# Reviewing a helical minibinder against the copper chaperone CopZ

The target was CopZ from Ruoffia, possibly a single domain of it. Copper chaperones of this family carry the metal on a pair of cysteines.

Target sequence: MKKEQFEVAGMGCMNCSKTIQNTLSNLDGVSDATVDFANKTADVTYDDTVVSKVDMLTAVSDAGYQLL

The site lay around those cysteines, where a loop ran into the start of a helix. A 93-residue helical minibinder was modelled against it.

Starting binder: SMVTERDLERIIDRVESIIDELRRNDDLDADLIRRLDDAVADLHDMVMEAKKQGLSEELIRRGLRLQEASADMFTRYIRQNGAAAAAALAARQ

Backbone model:
């Protein structure tokens, strides 16, 4: 299991941050995703043999946000 | 779902109105903040759809600027009321 913190862009509301958190949590290989609205960060715990950084960036981009 | 430029203009006007109302007061009214949260979530979805449909770039840019202004309002709300109060806004879903 890998733990990584990402910057998040495009969060305009609290419901928006919940969407990002759910988007990451729903990926196969992600065991936990916690978005901090004030700090504009996402803390993700994931199995890097199942899911890649590119997979996470793509899923968040498809939801209309950016993971950096 | 399909979005028209009139739909996008309406949600933009709604979000602008709420932000203007919040700016007139030092205390951020909790009911207005909740309404802002709902309206900006709708704005986000409409801006995404507008980009896919190739609608007005000017309206899309206005929508994106409003998302940033809204983020500033929620950051202020967190500073005044704490992260737990702000997180409760999203828990209504």
């Amino acid at each position: 299991m890998k733990k990584e913190q990402f910057e998040v862009a495009g969060m305009g509301c609290m419901n928006c941050s919940k969407t990002i958190q759910n988007t990451l949590s729903n990926l196969d290989g992600v065991s936990d995703a916690t978005v901090d609205f004030a700090n504009k960060t996402a803390d993700v715990t994931y199995d890097d043999t199942v899911v890649s950084k590119v997979d996470m960036l793509t899923a968040v981009s498809d939801a209309g946000y950016q993971l950096l | 779902s399909m979005v028209t430029e009139r739909d996008l203009e309406r949600i933009i006007d709604r979000v602008e109105s709420i932000i203007d109302e919040l700016r007139r007061n030092d205390d951020l009214d909790a009911d207005l903040i909740r309404r802002l949260d709902d309206a900006v979530a709708d704005l986000h979805d409409m801006v995404m759809e507008a980009k896919k449909q190739g609608l007005s770039e000017e309206l899309i840019r206005r929508g994106l600027r409003l998302q940033e202004a809204s983020a500033d309002m929620f950051t202020r709300y967190i500073r005044q009321n704490g992260a737990a109060a702000a997180a409760a806004l999203a828990a209504r879903q």

The target's loop from Gly10 to Cys13 and the helical Met14, Asn15 and Lys18 formed the centre of the site. Phe37, Ala38 and Lys40 made one flank, and Asp62 through Tyr65 the other. All structures and binding changes here were computed, and none was observed experimentally. Each candidate added several swaps to the best design so far and was compared with it.

## The start of the target helix

The first candidate carried Asp37Phe, Gln67Asn and Ala90Val. Binder Asp37 had hydrogen-bonded to the backbone of target Met14 and Asn15, and to the Asn15 side chain. Gln67 had grazed target Gly12, and Ala90 had rested on Met14, Asn15 and Lys18. The set was predicted to be strongly deleterious, with no reliable complex. Backbone NH groups lie exposed at the start of a helix, and phenylalanine cannot accept their hydrogen bonds as aspartate does, which may explain the result.

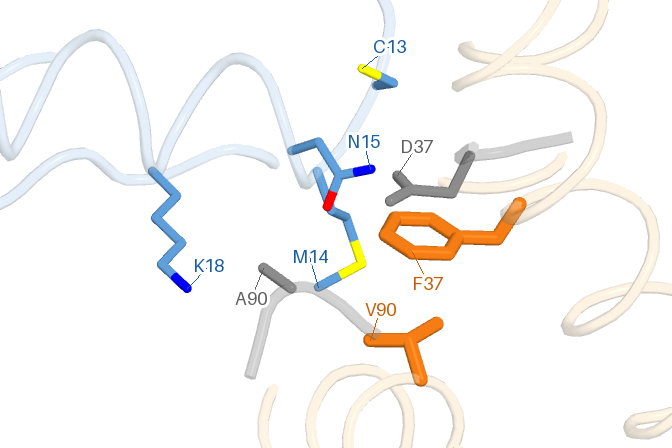
Asp37Phe and Ala90Val are shown by target Cys13, Met14, Asn15 and Lys18, with old side chains gray, new ones orange and target residues blue. Dashes in these pictures mark polar contacts in a single prediction; the text goes by what most predictions agree on, which may be fewer bonds.

Next came Ala41Ser, Ala87Ile, Leu89Met and Arg92Glu. Of the old residues, only Leu89 had packed firmly, against target Met14; the others had brushed the same region. This candidate was predicted to be deleterious. Met89 still reached Met14, and binder Phe74 picked up target Gly12, but Ser70 lost its hydrogen bond to that glycine. Binder Ala86 also left Met14, and Ala90 left Lys18, suggesting a small shift in how the binder sat.

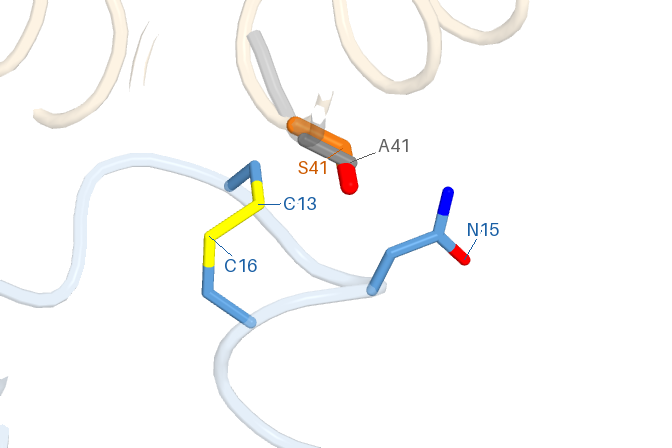
Ala41Ser is shown beside target Cys13, Asn15 and Cys16.

Asp37Glu, Gln67Lys and Ala90Lys revisited the binder's bonds to the helix start, its light touch on Gly12 and its contact running from Met14 to Lys18. The prediction was deleterious. Glu37 kept both backbone bonds but missed the Asn15 side chain, and Lys90 held only Met14. Lys67 gained a bond to the backbone of target Gly10, while Ser70 lost its bond to Gly12. The new contacts apparently did not repay those given up.

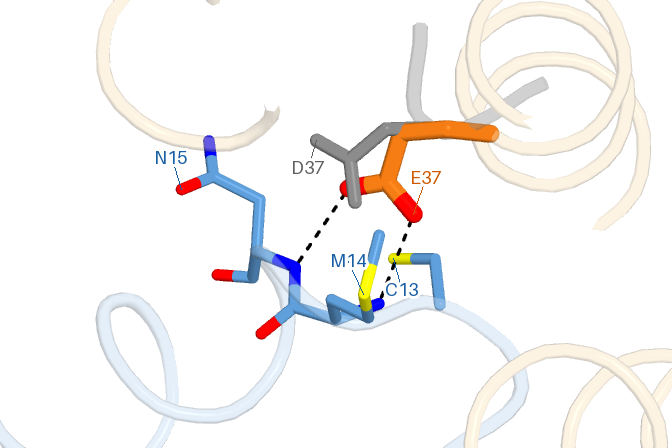
Asp37Glu is shown with target Cys13, Met14 and Asn15.

Another candidate combined Asp37Ser, Asp38Arg, Phe74Trp and Gln93Phe. Besides the bonds from Asp37, these positions had supplied packing from Phe74 onto target Cys13, Met14 and Phe37, a hydrogen bond from Gln93 to Asn15, and a faint Asn15 contact from Asp38. A strongly deleterious effect was predicted, and the binder found no dependable placement. Removing two acids near the helix start while enlarging an interface ring offered several possible causes.

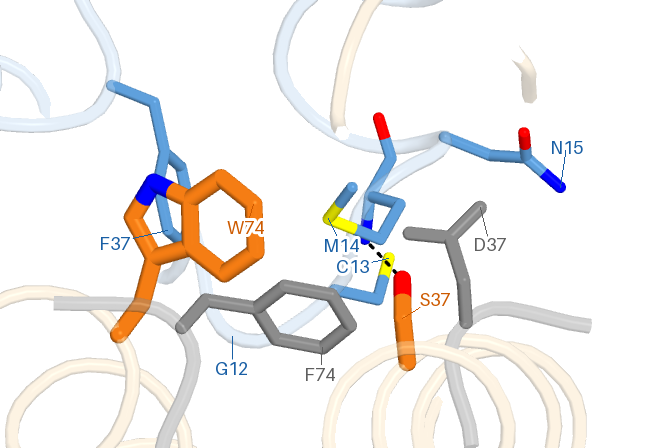
Asp37Ser and Phe74Trp are shown among target Gly12, Cys13, Met14, Asn15 and Phe37.

Ala41Ser, Phe74Glu and Leu89Val followed. Ala41 had lain lightly against the target cysteines and Asn15, Phe74 had covered Cys13, Met14 and Phe37, and Leu89 had touched Met14. Together the swaps were predicted to be beneficial, and all three entered the best design so far. Glu74 kept the ring's three packing partners and added a hydrogen bond to the Met14 backbone. Binder Thr75 now reached target Ala38 and Ile78 reached Met14, although Val89 had no steady contact and Ala90 left Lys18. A second carboxylate at the helix start was the likeliest explanation, but it was not tested alone.

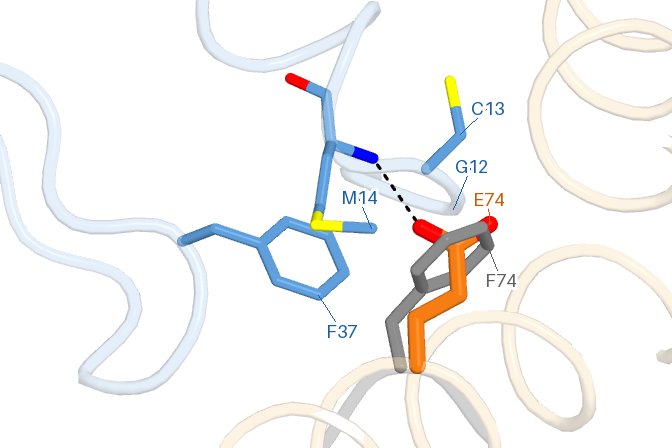
Phe74Glu is shown against target Gly12, Cys13, Met14 and Phe37.

## The Tyr65 flank and the cysteine loop

The next swaps were His44Tyr, Glu74Asp, Ala86Leu and Gln93Glu. Binder His44 had packed on target Gly64 and Tyr65 and hydrogen-bonded to Tyr65 and the Ala63 backbone. Glu74 had held the Met14 backbone, Ala86 had touched Met14, and Gln93 had by now only grazed Asn15. This combination was predicted to be strongly deleterious and gave no credible complex. Tyrosine may have been too long to reproduce the histidine's bonds, and aspartate too short to replace the glutamate.

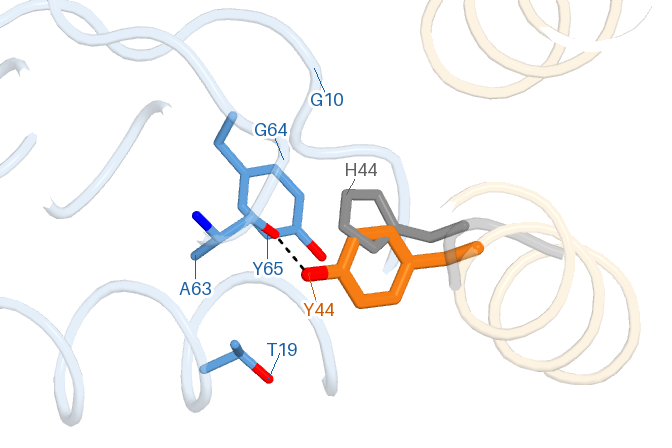
His44Tyr is shown near target Gly10, Thr19, Ala63, Gly64 and Tyr65.

Asp38Trp, His44Glu, Gln67Asp and Ala71Ile changed that histidine along with three light contacts. Asp38 had skimmed target Asn15, Gln67 had lain near Gly10 and Gly12, and Ala71 had faced Met11, Gly12, Phe37 and Lys40. The modelled effect was strongly deleterious, again without a trustworthy pose. A charged glutamate cannot donate a hydrogen bond to a backbone carbonyl as histidine can, and isoleucine may have crowded the loop.

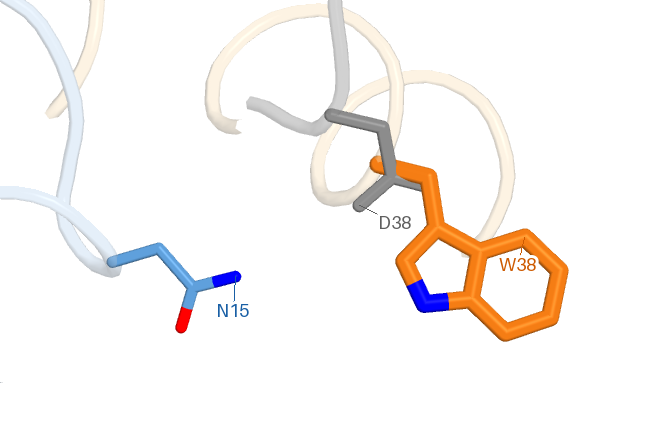
Asp38Trp is shown by target Asn15, with the variant laid onto the earlier design's pose.

Ile33Met, Asp37Asn, Val40Thr and Asp37's helix-mate His44Gln all lay on the binder's second helix. Ile33 had brushed target Met14, Asp37 had bonded to the helix start, Val40 had covered Gly12 and Cys13, and His44 had held the Tyr65 flank. Their replacement was predicted to be strongly deleterious, leaving the binder's position uncertain. Asparagine and threonine roughly preserve shape, so the lost charge and added polarity may have mattered, as may the missing histidine ring.

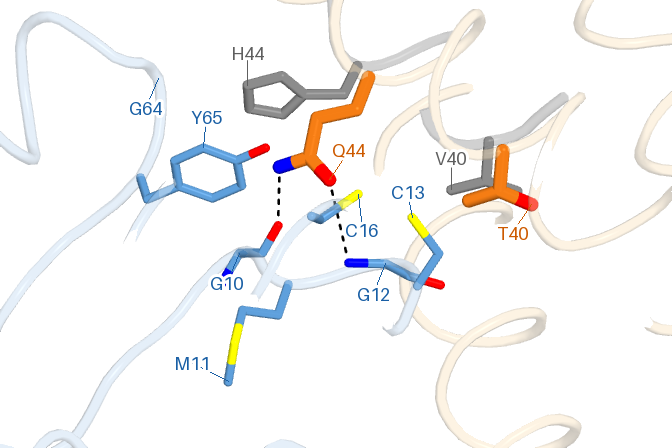
His44Gln and Val40Thr are shown with the target loop from Gly10 to Cys13, plus Cys16, Gly64 and Tyr65.

## Met14 and the edges of the interface

One candidate brought together Arg34Ala, Met73Leu, Gln80Arg and Ala90Leu. Only Ala90 had touched the target steadily, at Met14. The prediction was beneficial, and all four swaps were carried into the best design so far. Leu90 packed on the same methionine, and the other three remained out of contact. Leucine plausibly covered that hydrophobic side chain more fully, but the contacts did not settle this, and effects within the binder could have contributed.

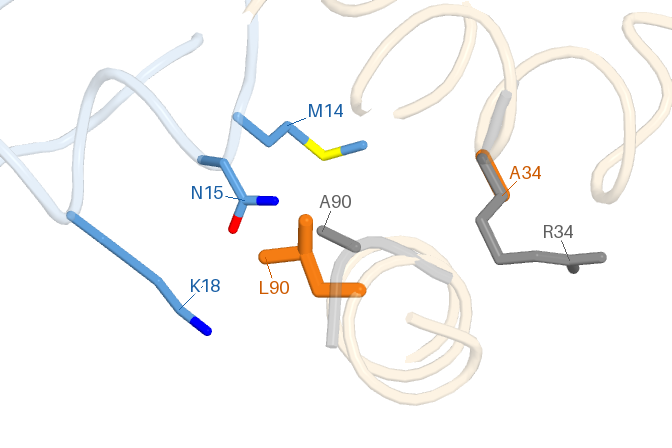
Ala90Leu and Arg34Ala are shown with target Met14, Asn15 and Lys18.

Asp38Lys, Arg61Ala and Ala83Pro replaced residues that had no steady hold on the target. They were predicted to be neutral and were not kept. Lys38 just reached target Asn15 and the others touched nothing, which probably explained why even a charge reversal was tolerated.

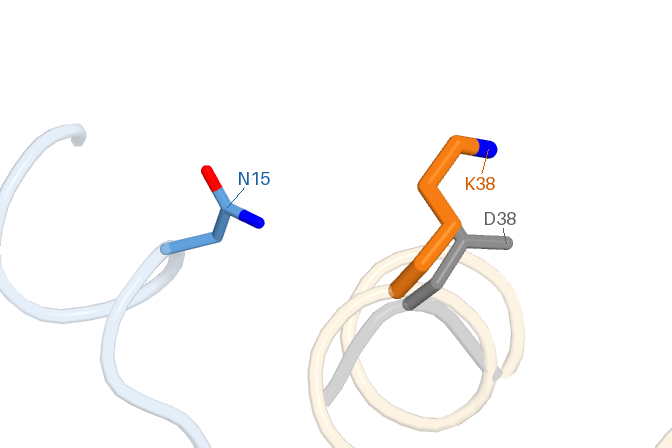
Asp38Lys is shown next to target Asn15.

Ala69Ile, Asp72Glu and Ala83Pro also altered positions away from the target. The computed effect was neutral, so the best design so far stood. None of the new side chains made steady contact, and an added touch between binder Leu90 and target Lys18 seemed to count for little.

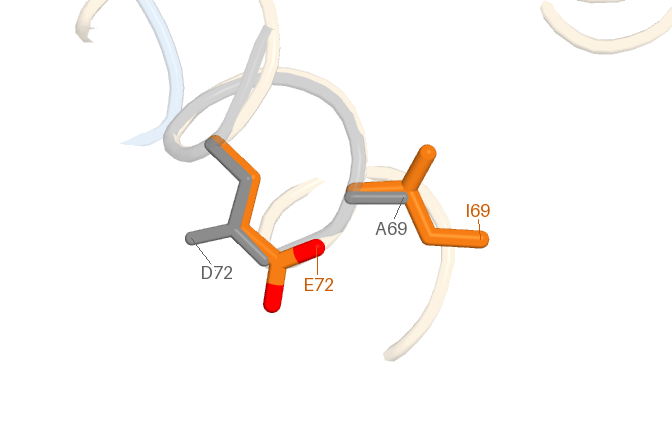
Ala69Ile and Asp72Glu are shown, with no target residue close enough to draw.

Asp37Gln, Arg79Tyr and Ala86Trp came next. Asp37 had bonded to target Met14 and Asn15, while Arg79 had grazed Ala38 and Ala86 had grazed Met14. These swaps were predicted to be strongly deleterious, and no convincing complex formed. Glutamine removed the charge at the helix start and lengthened the side chain, and tryptophan may have found too little room beside Met14.

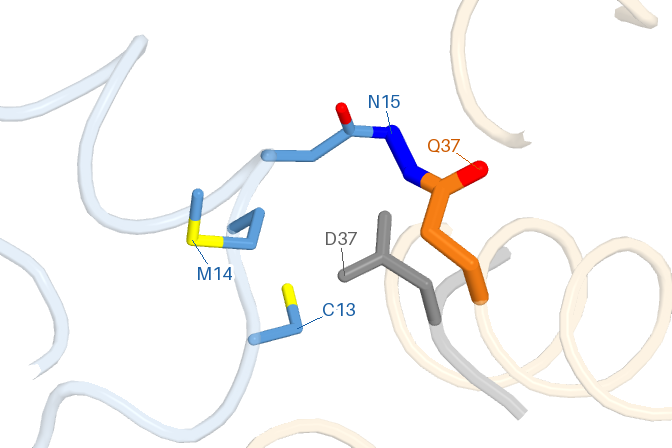
Asp37Gln is shown facing target Cys13, Met14 and Asn15.

## The surface from Gly12 to Lys40

A further candidate carried Ser70Asp, Ala71Lys, Arg79Leu and Leu90Ser. Binder Ser70 had hydrogen-bonded to the target's Gly12 backbone, Ala71 had sat between that loop and Lys40, Arg79 had brushed Ala38, and Leu90 had packed on Met14. The prediction was strongly deleterious, with no secure pose. Aspartate lacks serine's donor hydroxyl, Lys71 would bring bulk and positive charge near target Lys40, and Ser90 offers little hydrophobic surface. Any of these could have been responsible.

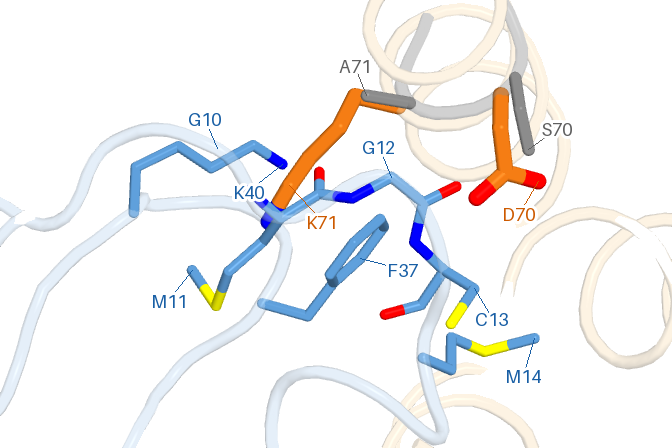
Ala71Lys and Ser70Asp are shown near target Gly10 through Met14, Phe37 and Lys40, with the variant laid onto the earlier design's pose.

Thr75Asn, Arg79Phe and Leu90Ile were tried together. Thr75 had packed on target Ala38 and hydrogen-bonded to Lys40, Arg79 had lain near Ala38, and Leu90 had covered Met14. The candidate was predicted to be deleterious. Asn75 touched Phe37 and Ala38 but lost the Lys40 bond, and Phe79 made no steady contact. Ile90 reached both Met14 and Asn15, and Ala71 gained Gly12. The missing hydrogen bond may have outweighed this wider packing.

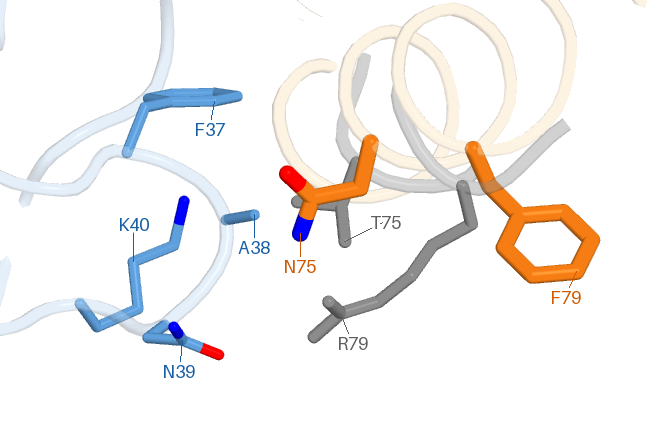
Thr75Asn and Arg79Phe are shown beside target Phe37, Ala38, Asn39 and Lys40.

Asp38Lys, Asp72Glu and Tyr77Trp changed three residues without steady target contacts. Their predicted effect was neutral, and they were set aside. The replacements also stayed clear of the target. Elsewhere, binder Ser41 gained a bond to Asn15 and Leu90 reached Lys18, while Glu74 stopped packing on Met14 and Ile78 on Ala38. These shifts may have cancelled out.

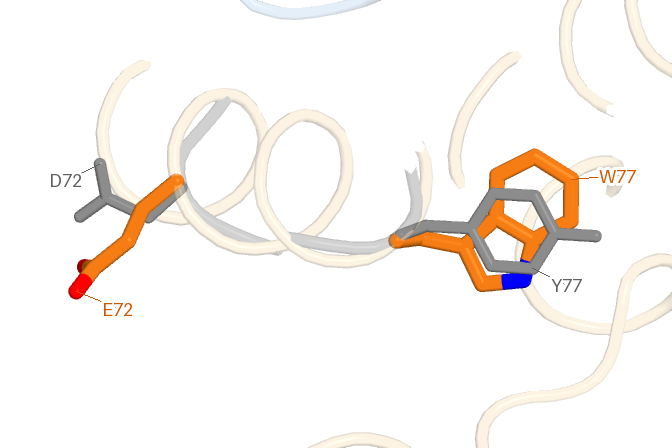
Tyr77Trp and Asp72Glu are shown, with no target residue within drawing range.

Ser41Gly, Ala71Gly, Glu74Asp and Leu90Val each shortened a side chain. Ser41 had grazed target Cys13, Ala71 had faced the loop and Lys40, Glu74 had engaged Cys13, Met14 and Phe37, and Leu90 had rested on Met14. The result was predicted to be strongly deleterious. Asp74 kept the Met14 backbone bond but lost Cys13, and Thr75 let go of both Ala38 and Lys40, although position 90 gained contacts with Asn15. The shorter acid may have altered the fit, and the two glycines may have loosened the binder's helices.

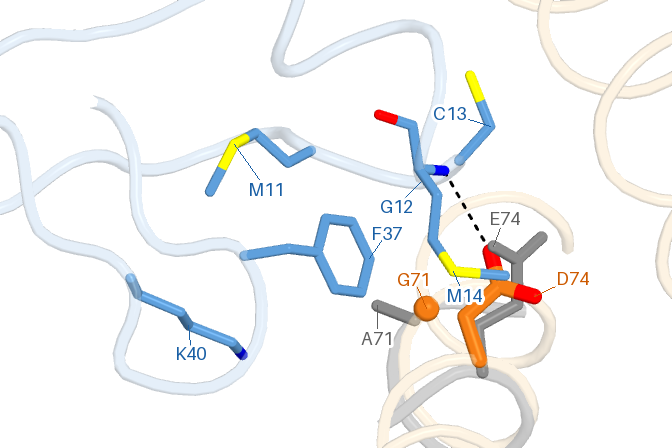
Glu74Asp and Ala71Gly are shown with target Met11, Gly12, Cys13, Met14, Phe37 and Lys40.

## The whole interface

The best design overall carried Arg34Ala, Ala41Ser, Met73Leu, Phe74Glu, Gln80Arg, Leu89Val and Ala90Leu. It was predicted to bind far better than the starting design, and its interface was modelled with confidence.

Final binder: SMVTERDLERIIDRVESIIDELRRNDDLDADLIARLDDAVSDLHDMVMEAKKQGLSEELIRRGLRLQEASADLETRYIRRNGAAAAAAVLARQ

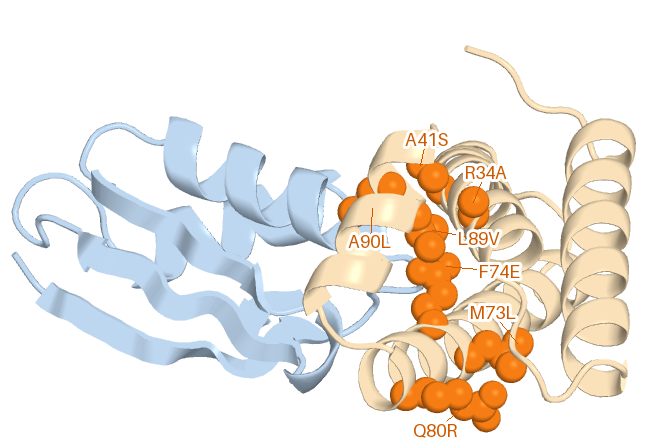
The final complex is shown with the target pale blue, the binder pale orange and side chains that differ from the start as orange spheres.

The predictions favored two binder carboxylates at the start of the target helix: Asp37 bonding to Met14 and Asn15, and the longer Glu74 bonding to Met14 while lying across Cys13 and Phe37. They also favored aliphatic cover for target Met14, supplied in the final model by binder Ile78, Val89 and Leu90. At the cysteine loop, binder Val40 provided compact hydrophobic packing and Ser70 a small hydroxyl for the Gly12 backbone. Binder His44 and Met48 held the flank from Ala63 to Tyr65 with a hydrogen-bonding ring and a nonpolar chain, while Thr75 held the other through Ala38 and Lys40.

The predictions disfavored every candidate that replaced Asp37, His44 or Ala71, shortened Glu74, or lost the bonds from Ser70 or Thr75. Swaps at peripheral positions such as 38, 72 and 83 could be tolerated without predicted gain. Because swaps always came in groups, these preferences remained inferences about individual residues.